Engineer: The target is a WXG100 family type VII secretion target from Gammaproteobacteria, with this sequence: MNKLNNITLTEYDFRQLNLMKETLGAYVENKIPLNVLIDRLRDLLDCLQDVNNEWKEQFYEHWLSLEQVYAVALDRNEPQSQYESYINDSVKGMDSLLGL

The starting antibody Fv, with its heavy (H:) and light (L:) chains each numbered sequentially, is: VH: EVQLQESGPSLVKPSQTLSLTCSVTGDSVSSDNWSWIRKFPGNKLEYMGYIFGPELTNYHPSLKSRISITRDTSKNQYYLQLNSVTTEDTATYYCASTFSNVWGAGTTVTVSS VL: DIVLTQSPATLSVTPGDSVSLSCRASQSVSKLLHWYQQKSHESPRLLIKYASSRASGIPSRFSGSGSGTDFTLSINSVETEDFGMYFCQQLYNRLFTFGGGTKLEIK

This is the structural model for those sequences.
Amino acid sequence: MNKLNNITLTEYDFRQLNLMKETLGAYVENKIPLNVLIDRLRDLLDCLQDVNNEWKEQFYEHWLSLEQVYAVALDRNEPQSQYESYINDSVKGMDSLLGL
Amino acid sequence: EVQLQESGPSLVKPSQTLSLTCSVTGDSVSSDNWSWIRKFPGNKLEYMGYIFGPELTNYHPSLKSRISITRDTSKNQYYLQLNSVTTEDTATYYCASTFSNVWGAGTTVTVSS
Amino acid sequence: DIVLTQSPATLSVTPGDSVSLSCRASQSVSKLLHWYQQKSHESPRLLIKYASSRASGIPSRFSGSGSGTDFTLSINSVETEDFGMYFCQQLYNRLFTFGGGTKLEIK
Repeated sequence: MNKLNNITLTEYDFRQLNLMKETLGAYVENKIPLNVLIDRLRDLLDCLQDVNNEWKEQFYEHWLSLEQVYAVALDRNEPQSQYESYINDSVKGMDSLLGL
Repeated sequence: EVQLQESGPSLVKPSQTLSLTCSVTGDSVSSDNWSWIRKFPGNKLEYMGYIFGPELTNYHPSLKSRISITRDTSKNQYYLQLNSVTTEDTATYYCASTFSNVWGAGTTVTVSS
Repeated sequence: DIVLTQSPATLSVTPGDSVSLSCRASQSVSKLLHWYQQKSHESPRLLIKYASSRASGIPSRFSGSGSGTDFTLSINSVETEDFGMYFCQQLYNRLFTFGGGTKLEIK
């Protein structure tokens, strides 16, 4: 269920959520690398003001999964392509939560 | 409801290997970040490491040479192995889930002759 | 490696006092910080998720604030059951390290 549709949004939060969706899209289109996606989504998520905590927690879980995969790939000196299915699962979860 | 339970020896001799089991009920061991954490005498917590997803593991740098975290999905368990223990490894050991925020009761392990 | 520094190490108070516990990170951890309470002979109990979200069943006298490097756990009107250890934990990267703890004790 897309919980964003059940949340009353301010104009500010609506614009921030759209920027998050655009950032996710840029990663999917190979316009930004994974580390930039991770950093920008975290910063944008931090700016949200009135989005309910349950939605934020679900989004953070997907973000954390993405960060953990990135951290393990770095620690093992492995290409991120070995973990592509787990990266894609996190991206799909975040895209679903954004519902745009 | 997710529940975690540690099991293993309460006393281990120096230079031996400490082996602990965490039994998970109410969730699949393949669906969360499953960690080992220990509390030293003096109330200091140390995050030892985790196993996540397709057996992705990450370990505290000071333990990396002697720690192993593994899982068995058929038994719904995950494990800690800590080699070459010393008295400084005396602690209460906890298993915990990151996303559901559930902790086991802890098991106290003493490393002594 | 992200270091979390908690202060003060010990805080002695009388029931009814309001207190603030500090957790400072060596680098930004965004809002990815949890607060735990641990009483003697118990497992850690999650109080605050993601800097400011109270966990289920946690009394409203507990609140969290902060982002980046500076985080605060506030207890409004301390009750006798609140005495014990308090830990912060970061979930920002790699290993989910803990702060050194603050002991809340009766004066």

Analyst: Every structure and binding effect here is a computed prediction, not a measurement.

Engineer: What does L:S53N do? This CDR-L2 serine only grazes target N53 and E57.

Analyst: Predicted binding is improved. The asparagine hydrogen-bonds to both residues and rests against target N53, while L:Y50 gains contact with target L64. The longer amide probably reaches partners that serine cannot. This mutant becomes the parent sequence.

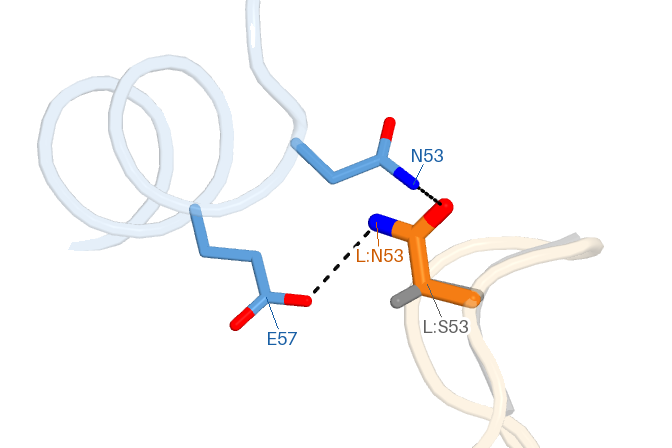
L:S53N beside target N53 and E57, with the old side chain gray, the new one orange and target residues blue. Dashes in these pictures mark polar contacts in a single prediction; the discussion ignores those that don't recur across predictions.

Engineer: And H:F99I? That CDR-H3 phenylalanine lies against target E61 and L64.

Analyst: It ranks far worse, and the complex cannot be modelled with confidence. Hydrophobicity alone seems insufficient here, perhaps because a branched side chain cannot replace a broad, flat ring.

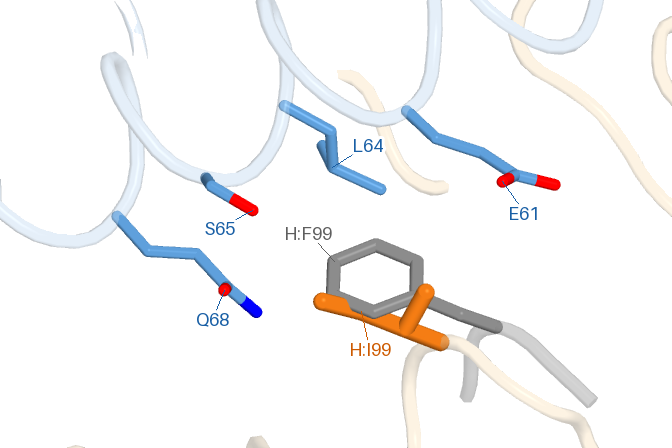
H:F99I with target E61, L64, S65 and Q68.

Engineer: In CDR-H2, H:L56 nestles against target V72, Y83 and Y86. How does H:L56D fare?

Analyst: It is predicted to be strongly deleterious, leaving no reliable pose to inspect. A short, charged side chain is likely a poor match for a valine and two aromatic rings.

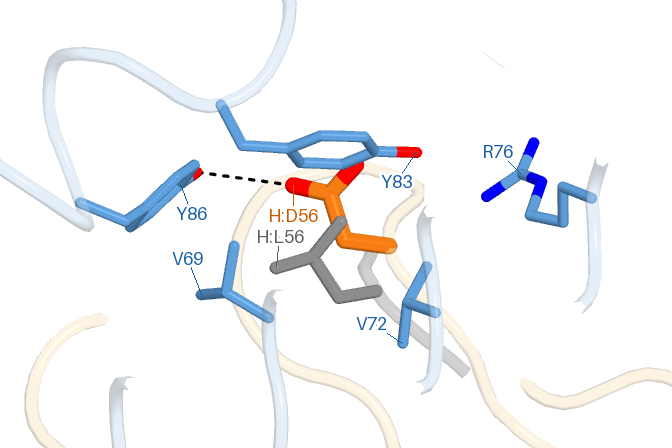
H:L56D with target V69, V72, R76, Y83 and Y86.

Engineer: What about H:N58L in the same loop, where asparagine only brushes target A71, V72 and D75?

Analyst: That comes out ahead in the prediction and joins the parent sequence. Leucine settles against all three, although L:R94 loses contact with target A71. The exposed alanine and valine on this helix probably prefer a nonpolar neighbor.

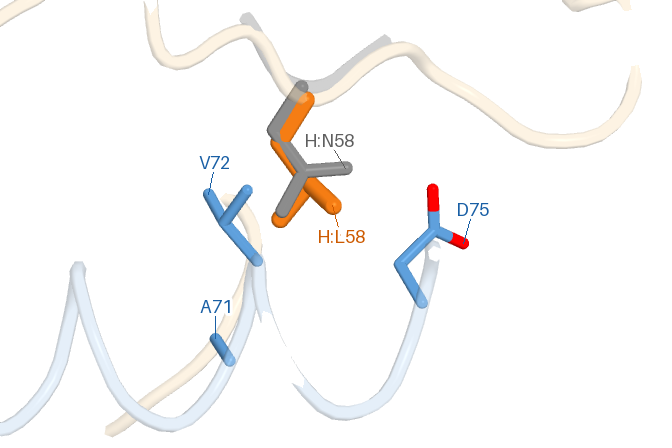
H:N58L with target A71, V72 and D75.

Engineer: Consider L:L32Q+L:F96L. The CDR-L1 leucine contacts target R42, Y60 and W63, and the CDR-L3 phenylalanine contacts target L64 and Q68.

Analyst: This mutant is a much poorer predicted binder. Glutamine retains only target Y60, and the new leucine has no lasting contact. L:L91 trades target L64 for a backbone hydrogen bond to Y60, and L:R94 regains target A71. Lost nonpolar packing is the likely cost, but I cannot divide it between the substitutions.

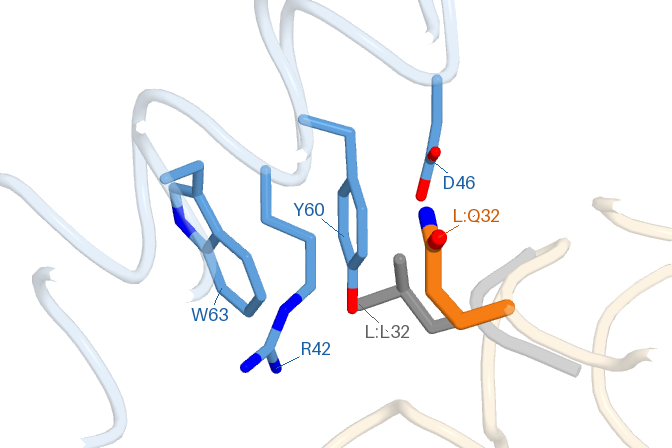
The L:L32Q substitution with target R42, D46, Y60 and W63.

Engineer: L:N93 in CDR-L3 makes only glancing contact with target E67. What happens with L:N93F?

Analyst: Predicted binding is reduced. The ring makes no closer contact, and neighboring L:R94 loses its backbone hydrogen bond to target E67. The extra bulk may displace the loop while offering nothing in return.

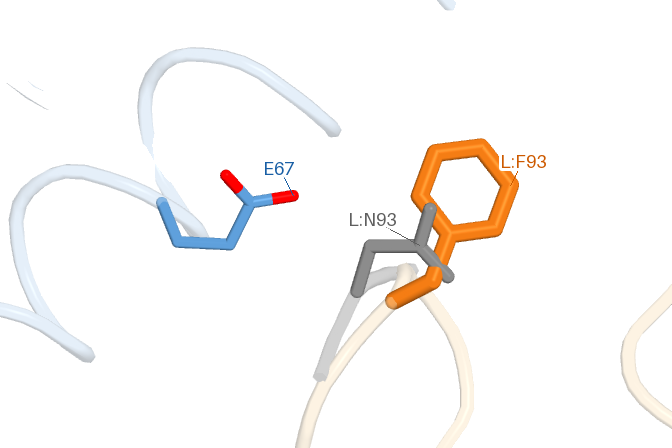
L:N93F with target E67.

Engineer: How about L:Y50L? The CDR-L2 tyrosine leans on target E57 and Y60.

Analyst: It is predicted to be neutral, so tyrosine stays. Leucine covers the same residues, suggesting that the aromatic ring is dispensable. Elsewhere, L:K31 gains packing and a backbone hydrogen bond with target D46, while L:L91 exchanges target L64 for a backbone bond to Y60.

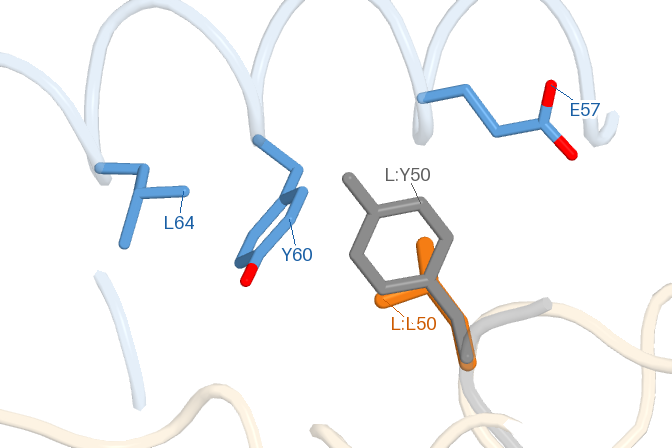
L:Y50L with target E57, Y60 and L64.

Engineer: In CDR-H1, H:N33 sits against target Q68. What does H:N33D give?

Analyst: It comes out behind in the prediction. Aspartate hydrogen-bonds to target Q68, but backbone bonds disappear between H:E55 and target R76 and between L:R94 and target E67. Negative charge may be unwelcome beside this acidic helix, even with a local hydrogen bond.

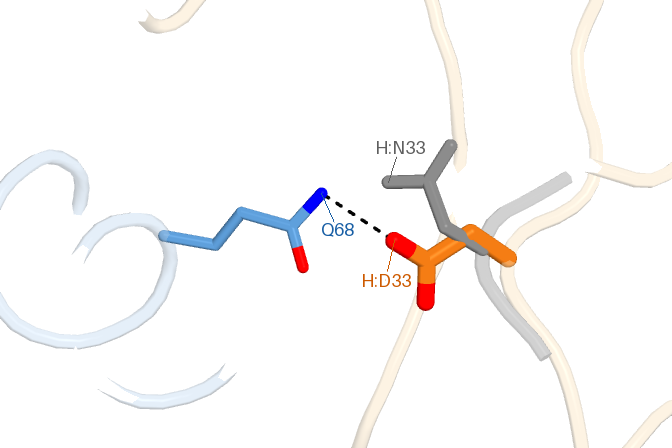
H:N33D with target Q68.

Engineer: And H:T57D in CDR-H2, where threonine hydrogen-bonds to target R76?

Analyst: Predicted binding is essentially unchanged, and the parent sequence keeps threonine. Aspartate forms a salt bridge with the arginine, and H:E55 picks up contact with target Y86. The cost of stripping water from a charge may cancel the benefit of pairing it.

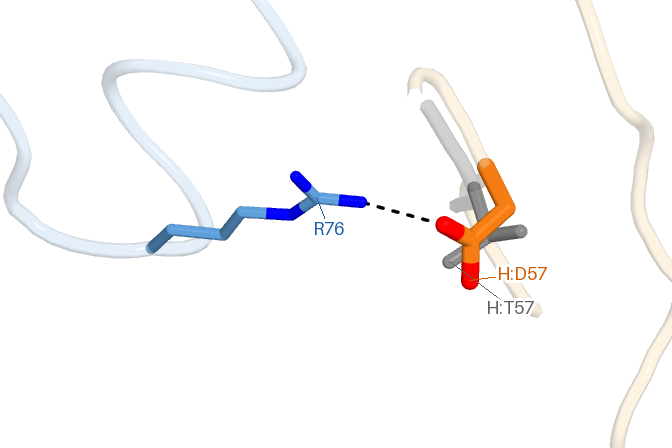
H:T57D with target R76.

Engineer: Take L:L32I+L:L91I. L:L32 touches target R42, Y60 and W63, while L:L91 in CDR-L3 touches target L64.

Analyst: The pair ranks worse. L:I32 loses target R42, L:I91 hardly reaches target L64, and H:L58 slips off target V72. Isoleucine branches closer to the backbone than leucine, so shape probably matters at one or both sites.

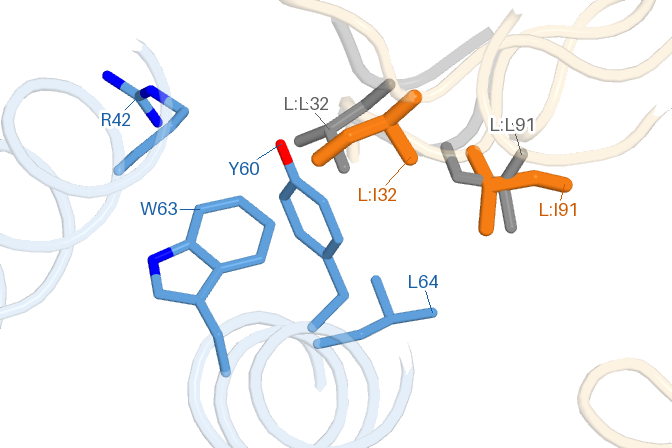
L:L32I+L:L91I with target R42, Y60, W63 and L64.

Engineer: Back at the phenylalanine against target E61 and L64, what does H:F99D do?

Analyst: It is predicted to be deleterious. Aspartate only skims target E61, and L:L91 loses target L64, though L:K31 gains contact with target D46. Both replacements suggest that the ring matters, and this one also puts like charges together. The contacts do not explain why isoleucine fares worse still.

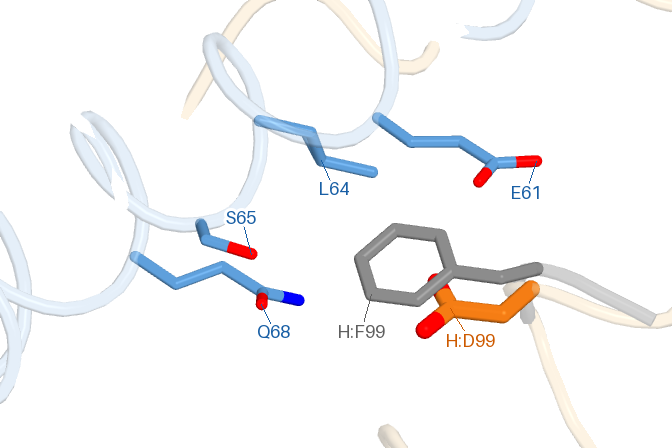
H:F99D with target E61, L64, S65 and Q68.

Engineer: The CDR-H2 proline H:P54 rests against target Y86. How does H:P54E compare?

Analyst: It is a better predicted binder and becomes the parent sequence. A backbone hydrogen bond to target Y86 replaces the packing. Removing proline frees a backbone NH and relaxes the loop, which may matter more than glutamate's charge.

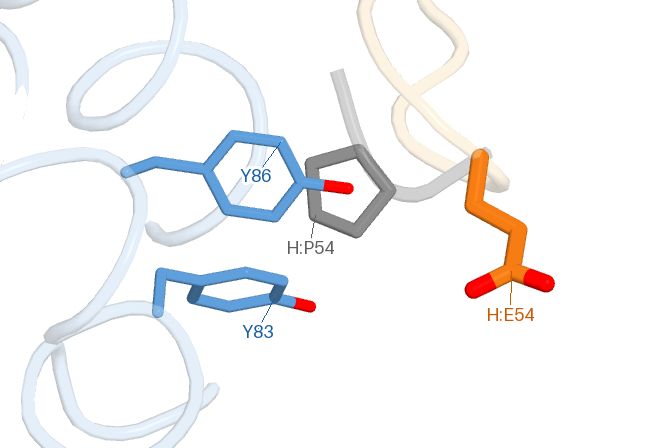
H:P54E with target Y83 and Y86.

Engineer: What about L:Y92H+L:R94G in CDR-L3? The tyrosine lies against target R42 and hydrogen-bonds to it. The arginine has a salt bridge to target D75 and a backbone bond to target E67.

Analyst: Predicted binding is improved, and both substitutions are carried forward. Histidine keeps the packing and glycine keeps the backbone bond, but the tyrosine's hydrogen bond and the salt bridge go. H:F52 gains target V72, H:F99 gains target Q68 and L:Y50 gains target L64, while H:N33 loses its packing against target Q68. Smaller side chains may let the antibody seat more closely, though neither substitution can be credited alone.

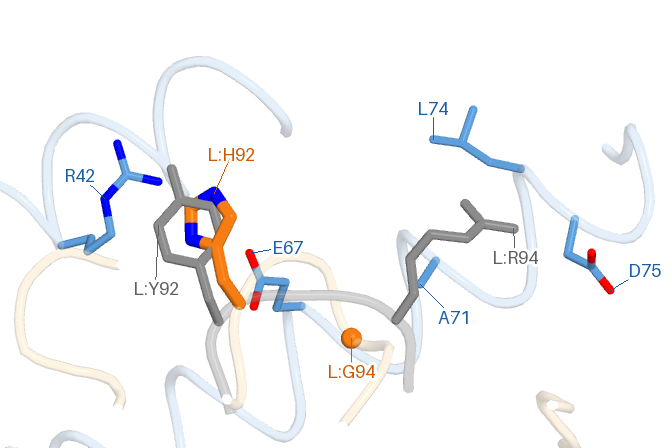
L:Y92H+L:R94G with target R42, E67, A71, L74 and D75.

Engineer: Now H:L56E+L:L91E. The heavy-chain leucine meets target V72, Y83 and Y86, and the light-chain one meets target L64.

Analyst: That mutant comes out far behind in the prediction. The glutamates keep those contacts, and H:E56 even hydrogen-bonds to target Y86, which H:F52 now touches too. However, H:E54 loses its bond to that tyrosine, H:F99 leaves target Q68 and L:Y50 leaves target L64. Charge against nonpolar surface is probably costly, as with H:L56D, although the effects are not separated here.

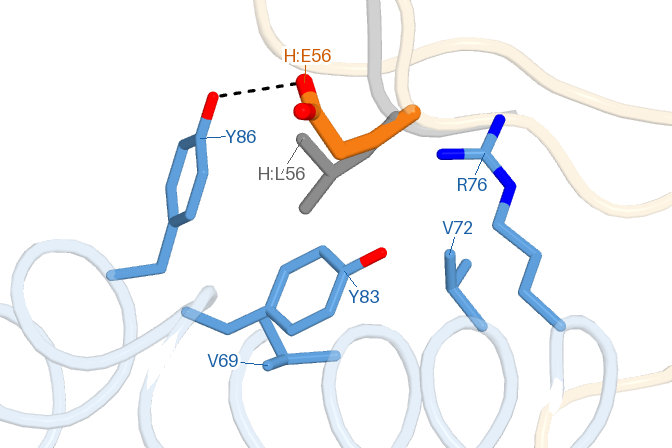
The H:L56E substitution with target V69, V72, R76, Y83 and Y86.

Engineer: In CDR-L1, L:S30 sits against target R42. What is the effect of L:S30L?

Analyst: It ranks worse. Leucine touches the same arginine, so the contacts offer no clear explanation. A small polar residue may simply suit this charged spot better.

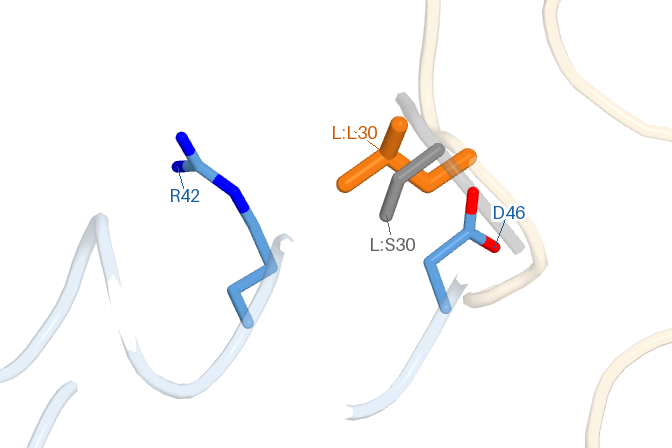
L:S30L with target R42 and D46.

Engineer: And L:F96M, where phenylalanine currently contacts target Q68?

Analyst: It ranks about the same and is not adopted. Methionine makes only faint contact with target Q68, and H:F99 loses that residue as well. The ring seems nonessential, hinting that L:L32Q drives the earlier double mutant's decline, though leucine at L:96 might behave differently.

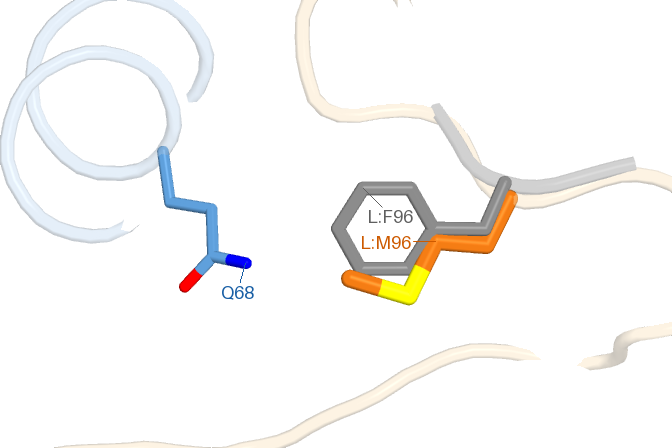
L:F96M with target Q68.

Engineer: What happens with L:L32P, replacing the leucine against target R42, Y60 and W63?

Analyst: Predicted binding is sharply reduced. Proline keeps the aromatic partners, but both it and L:S30 lose target R42. L:L91 gains target W63, while H:F99 loses target Q68 and L:Y50 loses target L64. Every replacement at L:32 gives up the arginine, suggesting that leucine's reach matters, and proline may also distort the loop.

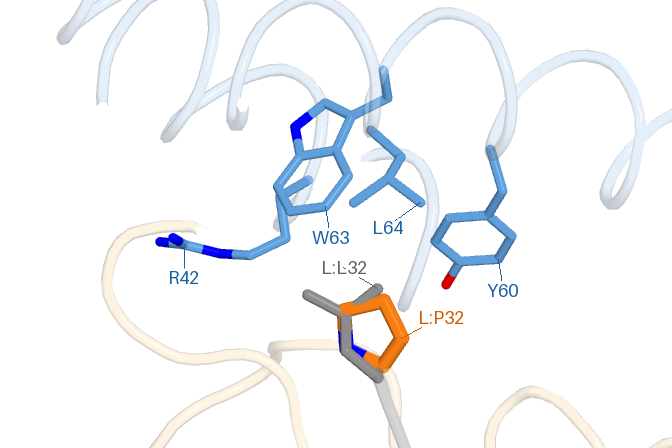
L:L32P with target R42, Y60, W63 and L64.

Engineer: L:N93 now makes a backbone hydrogen bond to target E67. How does L:N93G do?

Analyst: It is predicted to be neutral, so asparagine remains. Glycine makes the same bond. Alongside L:N93F, this suggests that the position works through its backbone and tolerates losing a side chain better than gaining bulk.

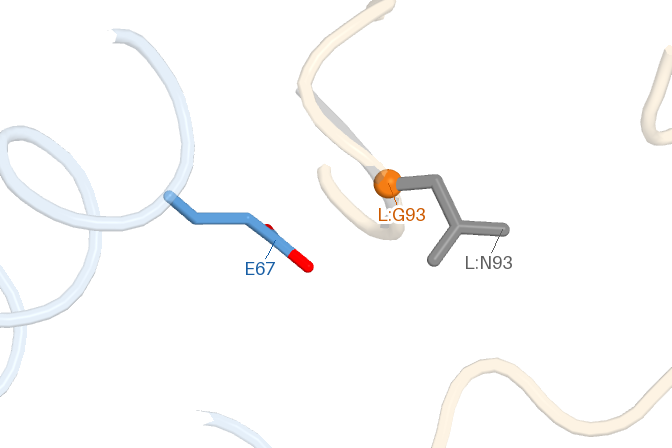
L:N93G with target E67.

Engineer: Which design is best overall?

Analyst: The one carrying H:P54E+H:N58L+L:S53N+L:Y92H+L:R94G. It is a far better predicted binder than the start, with a confidently modelled interface. Its sequence is: VH: EVQLQESGPSLVKPSQTLSLTCSVTGDSVSSDNWSWIRKFPGNKLEYMGYIFGEELTLYHPSLKSRISITRDTSKNQYYLQLNSVTTEDTATYYCASTFSNVWGAGTTVTVSS VL: DIVLTQSPATLSVTPGDSVSLSCRASQSVSKLLHWYQQKSHESPRLLIKYASNRASGIPSRFSGSGSGTDFTLSINSVETEDFGMYFCQQLHNGLFTFGGGTKLEIK

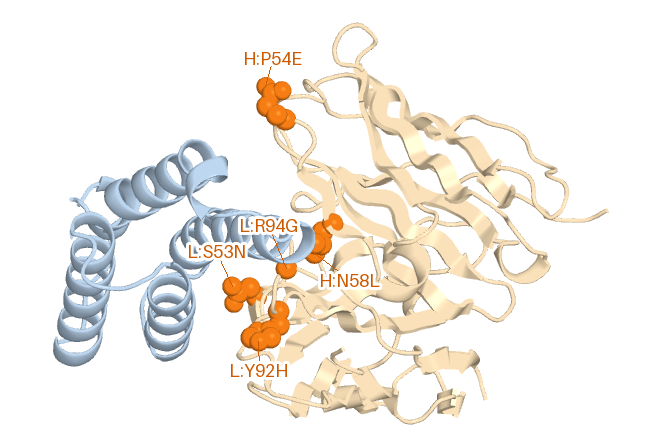
The whole final complex, with the target pale blue, the antibody pale orange and side chains that differ from the start shown as orange spheres.

Engineer: What does this target want from a binder?

Analyst: The predictions favor well-fitted nonpolar side chains along its helices. That means leucine at H:56 against target V72, Y83 and Y86, leucine at H:58 over target A71 and V72, and phenylalanine at H:99 across target E61, L64 and Q68. They also favor leucine at L:32 against target R42, Y60 and W63, and probably at L:91 against target L64, though that position changes only in pairs.

Around these, they favor asparagine at L:53 near target N53 and E57, glutamate over proline at H:54 for a backbone bond to target Y86, and histidine at L:92 together with glycine at L:94, preserving the loop's backbone bonds to target E67. L:50, L:96 and H:57 each tolerate the alternative tried.

They argue against acidic residues at H:33, H:56 and H:99, isoleucine at H:99, proline at L:32, and hydrophobic bulk at L:30 or L:93. An added hydrogen bond or salt bridge does not by itself improve predicted binding, especially when the surrounding fit suffers.